# A nanobody against the sensory transduction regulator of Megamonas hypermegale

Our target was the sensory transduction regulator from Megamonas hypermegale: MNNKAAKFQEYLTANNITGFNHEEFSDEFHTVMFRSRIMIKGQEIPMAIILDDSIYRMIRIQLVSSVENTTEVVSYLNKLNAKYKSYKFYLTEQNNLILDSCIMGKDEDESEVIIAVLNNIIKQMQDEYSDLMHVVWSK

We began with this nanobody, numbered sequentially along its chain: QLQLVESGGGLVQAGGSLRLSCTASGSAKRMGWFRQGPGKEREFVAVIIVKKGSTYYVDSVKGRFTISRDNAKNTLYLQMNSLKSEDTAVYYCAAVLSRGEWFYNYWGKGTRVTVSS

Folding the sequences together gives this model.
């Protein structure tokens, strides 16, 4: 387990945070993916915190799987991306709707910042989720 | 669309062994096993990176469970040895289709494993 991931695991344990499990990758940067679920407007949403040997920390949230209404959704996501500067929304090649936030830093004690950013995203998505889903399901 | 079908679940005595299978309708980059025990949330068990063959396990099953794959048959296996009552769960096969994806978006319907004391 890389040093950033080890510190994050210590943070979860010290704060009695359950609901994360992790997966380690055999790659050059020793990537570790901490998976959990968050609650937005009564929906359980998969999310991950991705930590490796680089200076980056990623918060990744899969808001929707297999979007069909791709043209309208992409136009709407462009508007959201113009509104918010600290995250990005996009469709993957498999048409999964992702919200990414990247945190740069060298401080070993970044677990609190990661959780604070995640909590802020959750709060903001309470305000955006219903309108976004209206676009996703409209034809 | 990738379809996943599990089989091999059943009733087994504590200390016993069981082998689960999952047949996939196509290729995936990463395949894994999850489980959901009675009254519990679904939890990660094991994963294999299909191309590299590298594996990762949750701590509670290390040394007892082995994930493997038969590339010719597009079939994923979970060999479960030294089974304990806490291993009782519905076991799900799951897949990540491409390298750019991080979430398991393809799931089987599950196969039940019951470990009796």
């Amino acid at each position: 387990m890389n040093n950033k991931a080890a510190k994050f695991q210590e943070y979860l344990t010290a704060n009695n945070i359950t609901g994360f499990n992790h997966e380690e990758f055999s790659d050059e940067f020793h990537t570790v993916m901490f998976r959990s679920r968050i609650m937005i407007k009564g929906q359980e949403i998969p999310m991950a915190i991705i930590l490796d040997d680089s200076i980056y920390r990623m918060i990744r949230i899969q808001l929707v799987s297999s979007v069909e209404n791709t043209t309208e959704v992409v136009s709407y996501l462009n508007k959201l991306n113009a509104k918010y500067k600290s995250y990005k929304f996009y469709l993957t090649e498999q048409n999964n709707l992702i919200l990414d936030s990247c945190i740069m830093g060298k401080d070993e004690d970044e677990s609190e910042v990661i959780i604070a950013v995640l909590n802020n995203i959750i709060k903001q998505m309470q305000d955006e989720y219903s309108d976004l889903m209206h676009v996703v399901w409209s034809k | 669309q990738l379809q996943l079908v599990e089989s091999g679940g059943g009733l087994v005595q504590a200390g016993g062994s069981l082998r689960l299978s999952c047949t996939a309708s196509g290729s995936a980059k990463r395949m894994g096993w999850f489980r959901q025990g009675p009254g519990k949330e679904r939890e990660f068990v094991a994963v294999i990176i299909v191309k590299k063959g590298s594996t990762y396990y949750v701590d509670s099953v290390k040394g007892r469970f082995t994930i493997s794959r038969d590339n010719a048959k597009n079939t994923l296996y979970l060999q479960m040895n030294s089974l304990k009552s806490e291993d009782t769960a519905v076991y799900y096969c799951a897949a990540v289709l491409s390298r750019g994806e991080w979430f398991y978006n393809y799931w089987g319907k599950g196969t039940r494993v019951t470990v009796s004391s």

Every structure and effect described here came from computational prediction, and none was confirmed by experiment.

## The binder's CDR2 loop and the target's Ser26

Our first candidate carried K52D, and our model estimated that it diminished binding relative to the starting design, our parent sequence. The binder's Lys52 had only grazed the target's Ser26 and Asp27, yet with aspartate there, the nanobody could not be placed with confidence. A negative charge near Asp27 may have been unwelcome, although such faint contacts were thin evidence. We kept the lysine.

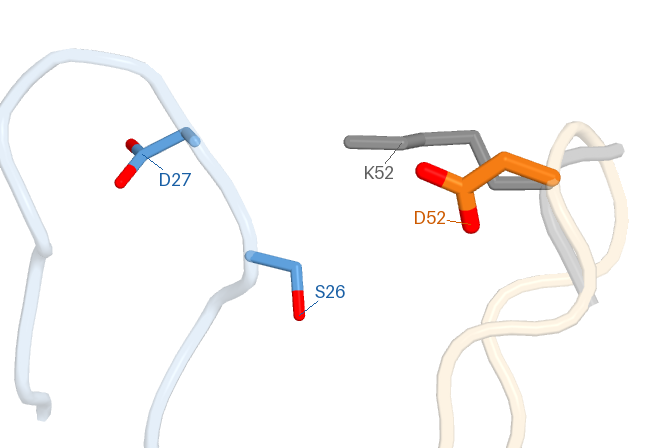
K52D is laid onto the parent's pose, with the old side chain in gray, the new one in orange and the target's Ser26 and Asp27 in blue. These views use one predicted model apiece and draw its polar contacts as dashes; the discussion ignores those that don't recur across predictions.

## The CDR3 aromatics and the target's strands

F103W was judged likely to be detrimental to binding, relative to the parent sequence. Phe103, in the binder's CDR3 loop, had rested against the target's Pro46, Met47, Ala48, Arg60, Ile61, Gln62 and Ile98, a surface built largely from strands. Tryptophan preserved the aromatic character but gave no reliable docking, perhaps because its double ring was too large for the site.

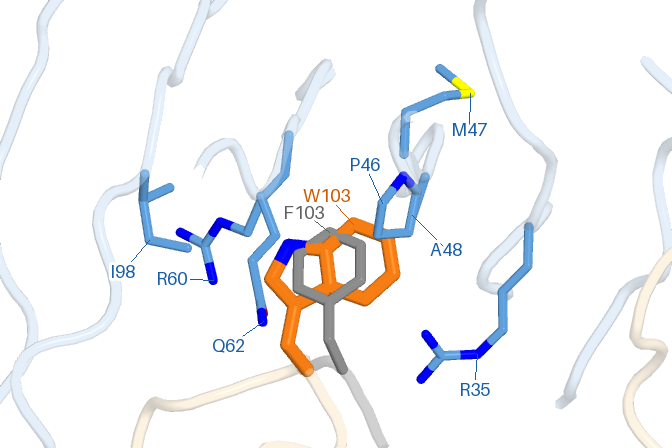
F103W is shown among the target's Arg35, Pro46, Met47, Ala48, Arg60, Gln62 and Ile98.

When the binder underwent W102V, its complex was predicted to form less readily than the parent's. The binder's Trp102 had spread across the target's Phe25, Thr31, Met33, Ile50 and Arg60, and with valine the binding mode became uncertain. Valine was hydrophobic too, but presumably too short to cover that broad, mostly nonpolar patch.

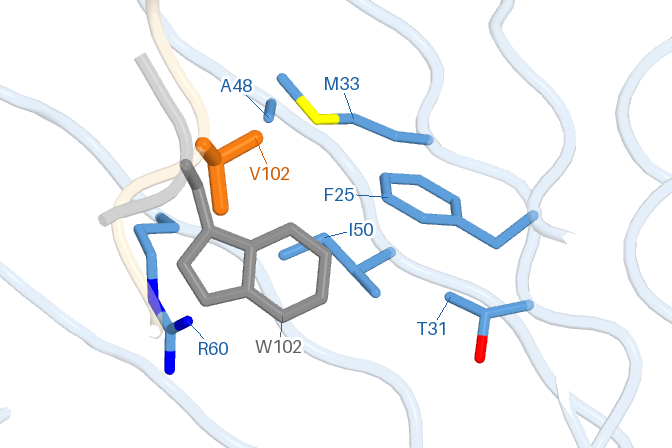
W102V is overlaid on the parent's pose, beside the target's Phe25, Thr31, Met33, Ala48, Ile50 and Arg60.

## CDR1 and the target's Glu23

The binder with R30S was a weaker predicted hit than the parent sequence. Arg30, in its CDR1, had formed a salt bridge with the target's Glu23 while leaning against the target's Phe25. Serine offered neither the charge nor the reach, which probably explained why no convincing complex emerged. The starting design remained our parent.

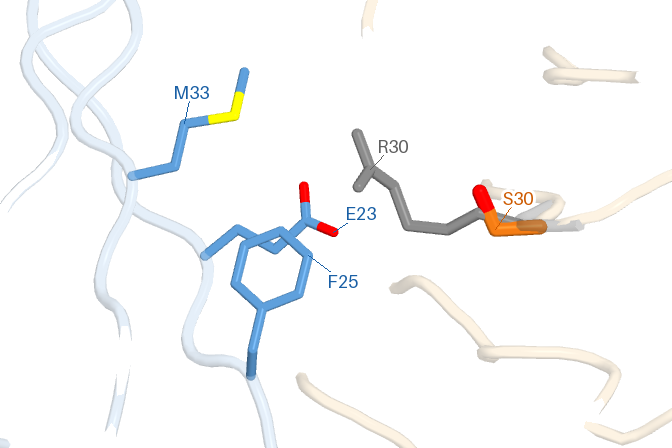
R30S is superimposed on the parent's pose, near the target's Glu23, Phe25 and Met33.

With K29Y made next door, the binder was expected to bind the target far better than the parent did. Neither lysine nor tyrosine at this position held a steady contact with the target. The gain appeared elsewhere, as the binder's Tyr104 began to pack against the target's Glu23, already its hydrogen-bond partner. Tyr29 may have helped arrange the binding loops, but the contacts did not really explain so large an effect. We carried K29Y forward in the new parent sequence.

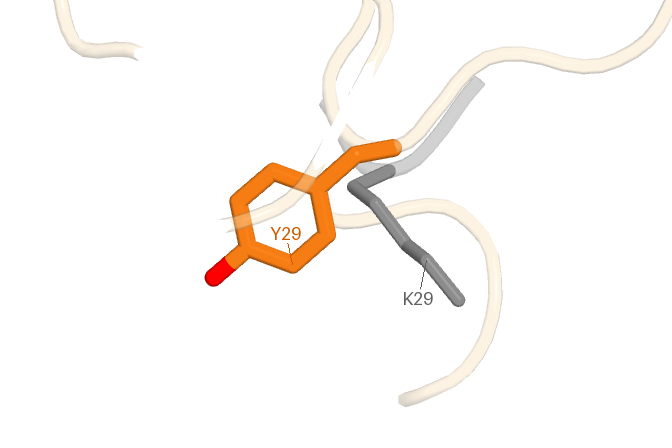
K29Y is shown in close-up, with no target residue near enough to be drawn.

## CDR2 and its flanking strands

Our model estimated that Y56K greatly diminished binding compared with this new parent. The binder's Tyr56 had hydrogen-bonded to the target's His22 and lain along the strand formed by His22, Glu23 and Glu24. Lysine lost that bond and settled farther along the target, against Glu24, Phe25 and Ser26.

Other contacts changed too. The binder's Thr55 gained a backbone hydrogen bond to the target's Ser26, and the binder's Glu101 gained one to the backbone of the target's Gln94, while the binder's Asp59 came close to the like charge of the target's Glu24. You might have expected lysine to suit an acidic strand, but the lost ring and the possible repulsion apparently outweighed the new bonds. Tyr56 stayed.

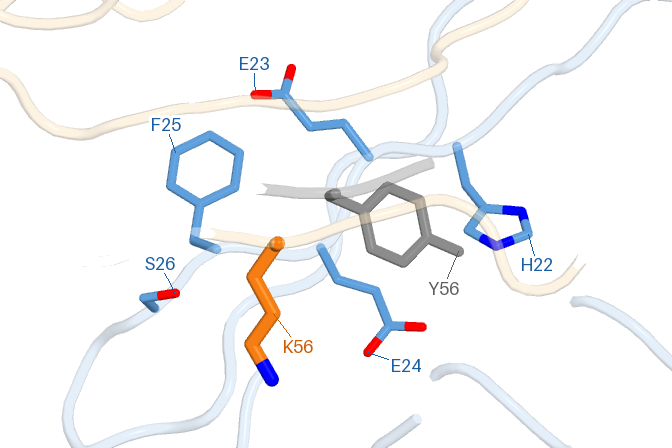
Y56K is shown alongside the target's His22, Glu23, Glu24, Phe25 and Ser26.

K52D then came up again, now alongside Tyr29, and was judged likely to be beneficial for binding relative to the parent sequence. Here the binder's Lys52 had brushed only the target's Ser26, and aspartate made no lasting contact at all. So the same mutation had opposite outcomes in backgrounds that differed only at position 29. Perhaps the loop now sat farther from the target's Asp27, though that would not by itself explain a gain. K52D joined K29Y in the parent.

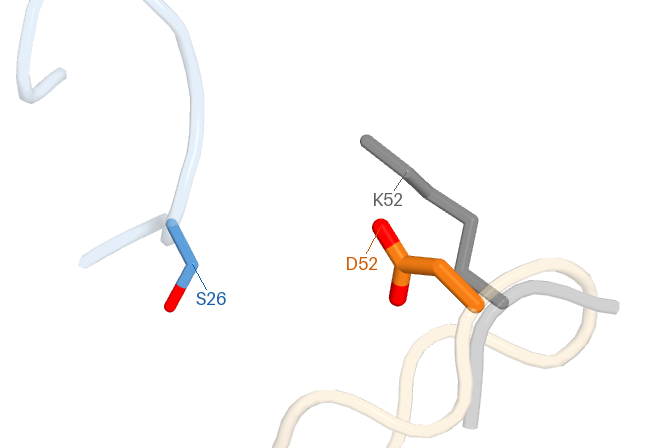
K52D is shown in the Tyr29 background, next to the target's Ser26.

When the binder underwent V47M, its complex was predicted to form more readily than the parent's. Val47, on the binder strand leading into CDR2, had scarcely reached the target's Glu23. Methionine lay against both Glu23 and the target's Phe25, suggesting that its longer, flexible side chain filled space that valine had left open. We kept this mutation as well.

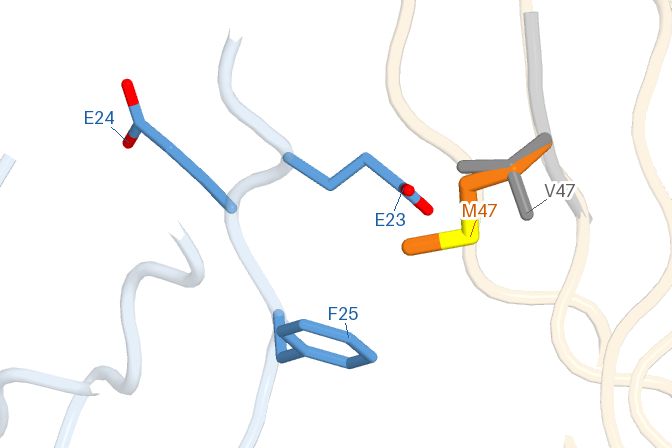
V47M is shown facing the target's Glu23, Glu24 and Phe25.

## The polar partners of the target's Glu23

The binder with Y104W was a far weaker predicted hit than the parent sequence. Its Tyr104 had both hydrogen-bonded to the target's Glu23 and packed against it, and with tryptophan the model found no dependable arrangement. The bulkier ring could still donate a hydrogen bond, but probably not from where the tyrosine hydroxyl had been.

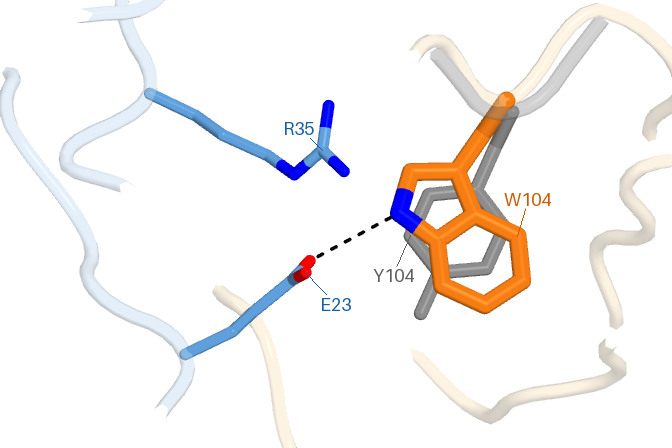
Y104W is shown with the target's Glu23 and Arg35.

With R30G made, the binder was expected to bind far worse than the parent. Its Arg30 had still been pairing with the target's Glu23 and resting on Phe25, although it now also lay near the positive charge of the target's Arg35. Glycine removed the side chain altogether and left the docking unresolved. Any relief from repulsion seemed small beside the loss of the salt bridge and packing.

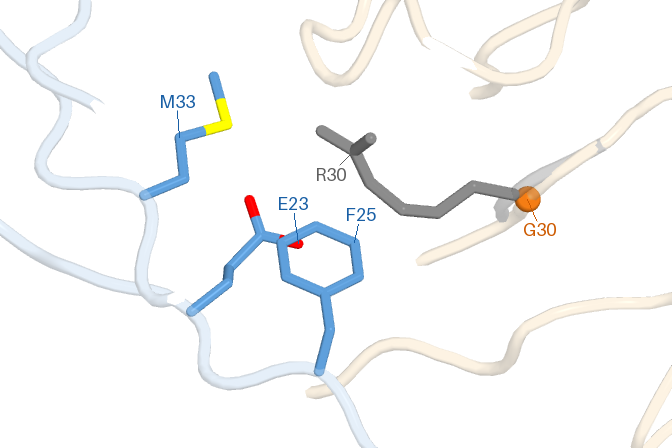
R30G is laid onto the parent's pose, near the target's Glu23, Phe25 and Met33.

## CDR3 across the target's sheet

Our model estimated that F103T sharply diminished binding. In the parent sequence, the binder's Phe103 sat against the target's Pro46 to Ala48 and Arg60 to Gln62. The threonine candidate had no trustworthy placement, plausibly because a small, partly polar side chain could not span those two strands.

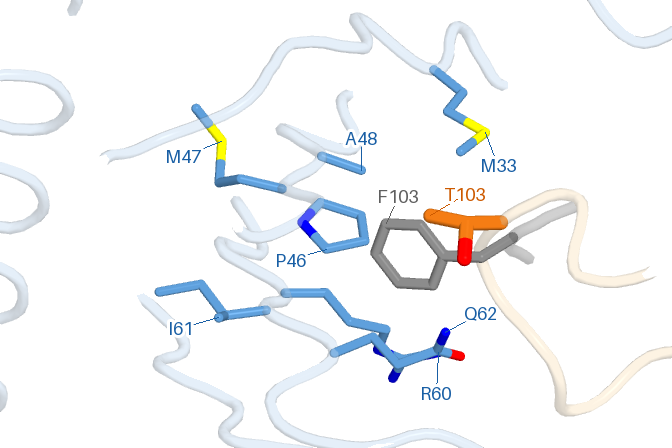
F103T is overlaid on the parent's pose, among the target's Met33, Pro46, Met47, Ala48, Arg60, Ile61 and Gln62.

Y104M was judged likely to be highly detrimental to binding, relative to the parent. Methionine could offer packing, but it could not replace the hydrogen bond from the binder's Tyr104 to the target's Glu23, and no well-defined complex resulted. The side chain that had helped at binder position 47 evidently did not suit this more polar job.

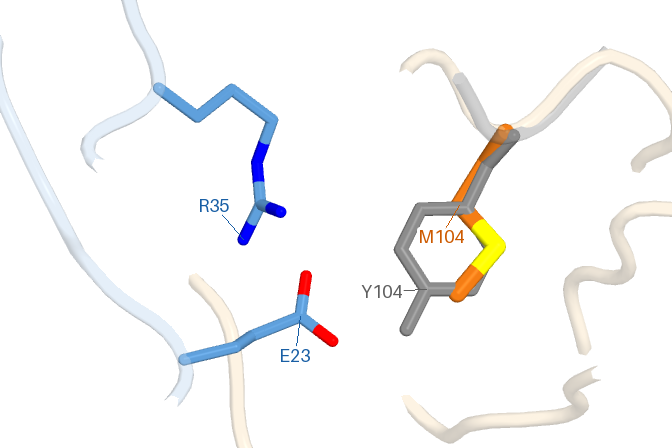
Y104M is superimposed on the parent's pose, beside the target's Glu23 and Arg35.

When the binder underwent F103N, its complex was predicted to form far less readily than the parent's. Asparagine held none of the phenylalanine's contacts with the target's strands, and the nanobody shifted. Its Met47 came off the target's Glu23, its Trp102 came off the target's Phe25, and its Arg30 moved away from the target's Arg35. That suggested Phe103 had helped hold the rest of the interface in position.

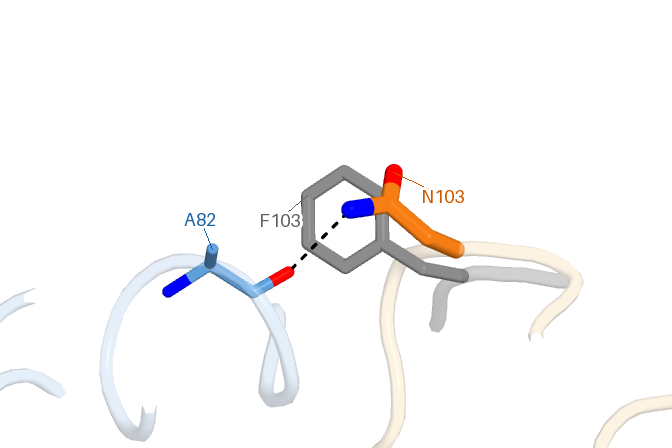
F103N is shown near the target's Ala82, with the parent binder laid onto the new pose.

The binder with F103M was a much weaker predicted hit than the parent sequence. Of the whole surface that its Phe103 had covered, methionine retained only the target's Gln62. Hydrophobicity alone therefore seemed insufficient. Taken with tryptophan, threonine and asparagine, the result pointed to a site suited to a flat ring of phenylalanine's size.

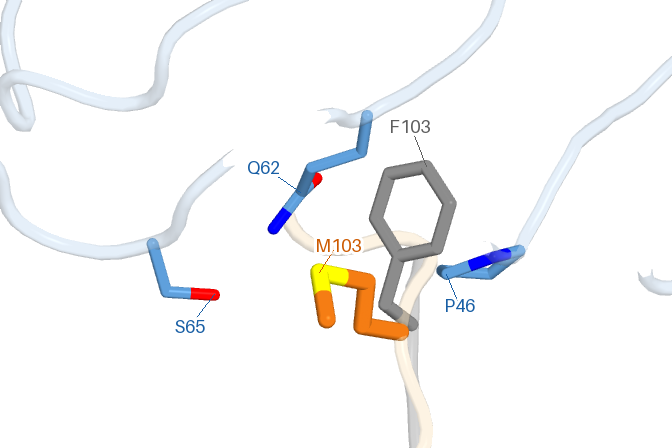
F103M is shown with the target's Pro46, Gln62 and Ser65, with the parent binder overlaid on the new pose.

With G100M made, the binder was expected to bind about as well as the parent. Its Gly100 had only skimmed the target's Arg60, and methionine did no more. The added side chain apparently found nothing useful to grip, and we did not carry it forward.

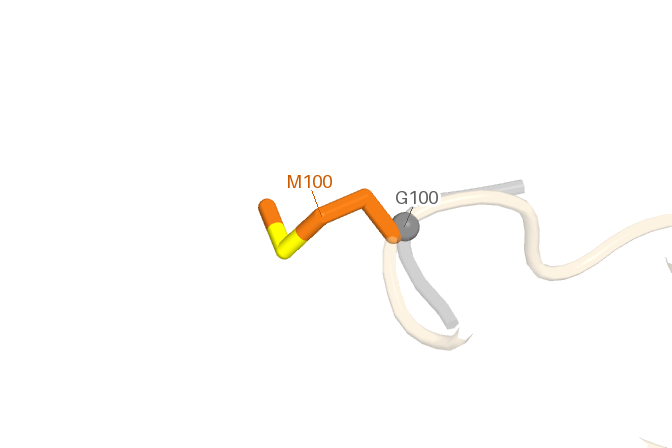
G100M is shown in close-up, with no target residue close enough to appear.

## Where CDR3 and CDR1 meet the target's Glu23

Our model estimated that Y104D severely diminished binding compared with the parent. The binder lost the ring and hydroxyl that had engaged the target's Glu23, and its position became uncertain. Aspartate may also have repelled that glutamate. Like tryptophan and methionine, it seemed unable to reproduce tyrosine's combination of packing and a well-placed donor.

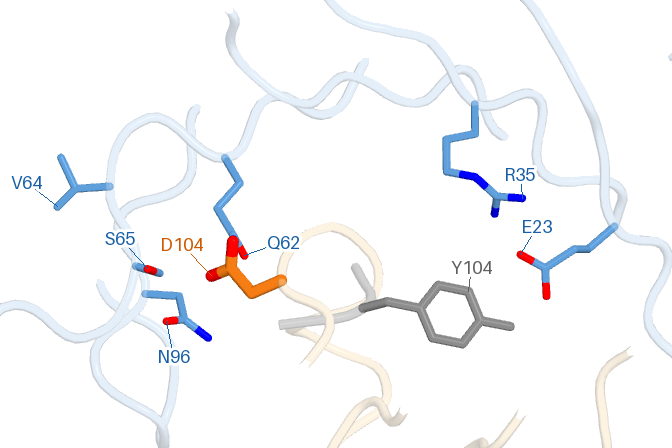
Y104D is laid onto the parent's pose, with the target's Glu23, Arg35, Gln62, Val64, Ser65 and Asn96.

R30T was judged likely to be strongly detrimental to binding, relative to the parent sequence. Without the binder's Arg30 to pair with the target's Glu23 and lie against Phe25, the model again settled on no clear complex. Threonine, serine and glycine were all short and uncharged, so we could not tell whether length or charge mattered more.

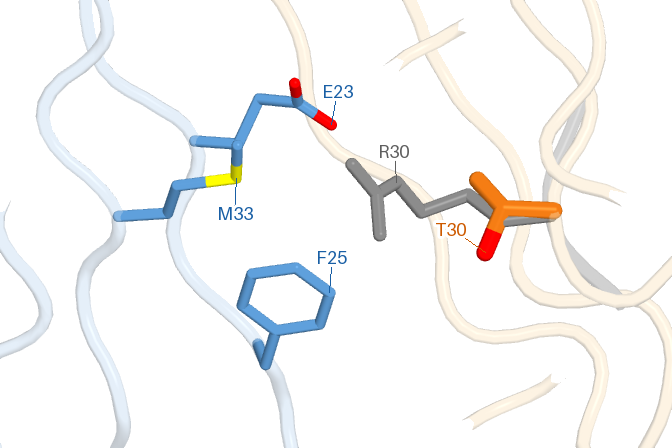
R30T is overlaid on the parent's pose, near the target's Glu23, Phe25 and Met33.

## The interface as a whole

The best design in the series combined K29Y/V47M/K52D. Its interface was modelled with confidence, and it was predicted to bind far better than the starting nanobody.

Its sequence was: QLQLVESGGGLVQAGGSLRLSCTASGSAYRMGWFRQGPGKEREFVAMIIVKDGSTYYVDSVKGRFTISRDNAKNTLYLQMNSLKSEDTAVYYCAAVLSRGEWFYNYWGKGTRVTVSS

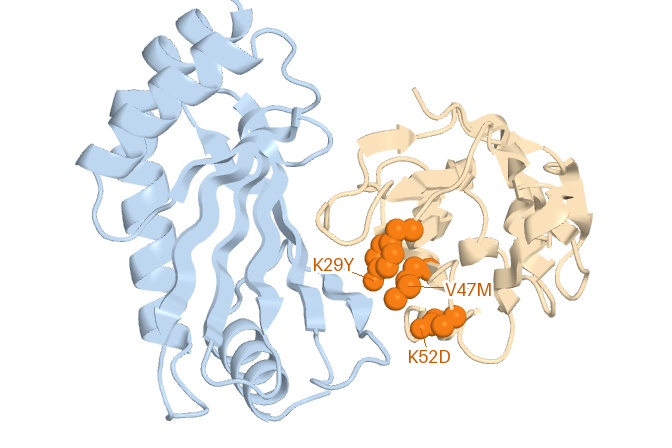
The whole final complex is shown with the target in pale blue, the binder in pale orange and the side chains of K29Y/V47M/K52D as orange spheres.

So what did this target want from a binder? The predictions favored aromatic side chains matched to their sites: phenylalanine at binder position 103 against the target strands bearing Pro46 and Gln62, tryptophan at 102 over the target's Phe25, Met33 and Ile50, and tyrosine at 56 along the target's His22 to Glu24. Around the target's Glu23, they favored arginine at binder position 30 for a salt bridge, tyrosine at 104 for a hydrogen bond, and methionine over valine at 47 for closer packing. The binder's Glu101 also hydrogen-bonded to the target's Thr92 and Asn96, and the binder's Asn105 to the target's Gln62, although neither position was varied.

Away from the steady contacts, the predictions favored tyrosine at binder position 29, and aspartate at 52 only once that tyrosine was present, while methionine at 100 made little difference. They argued against shortening the binder's Arg30 or Trp102, exchanging Tyr56 for lysine, or replacing Phe103 or Tyr104, even with side chains as seemingly similar as tryptophan or methionine.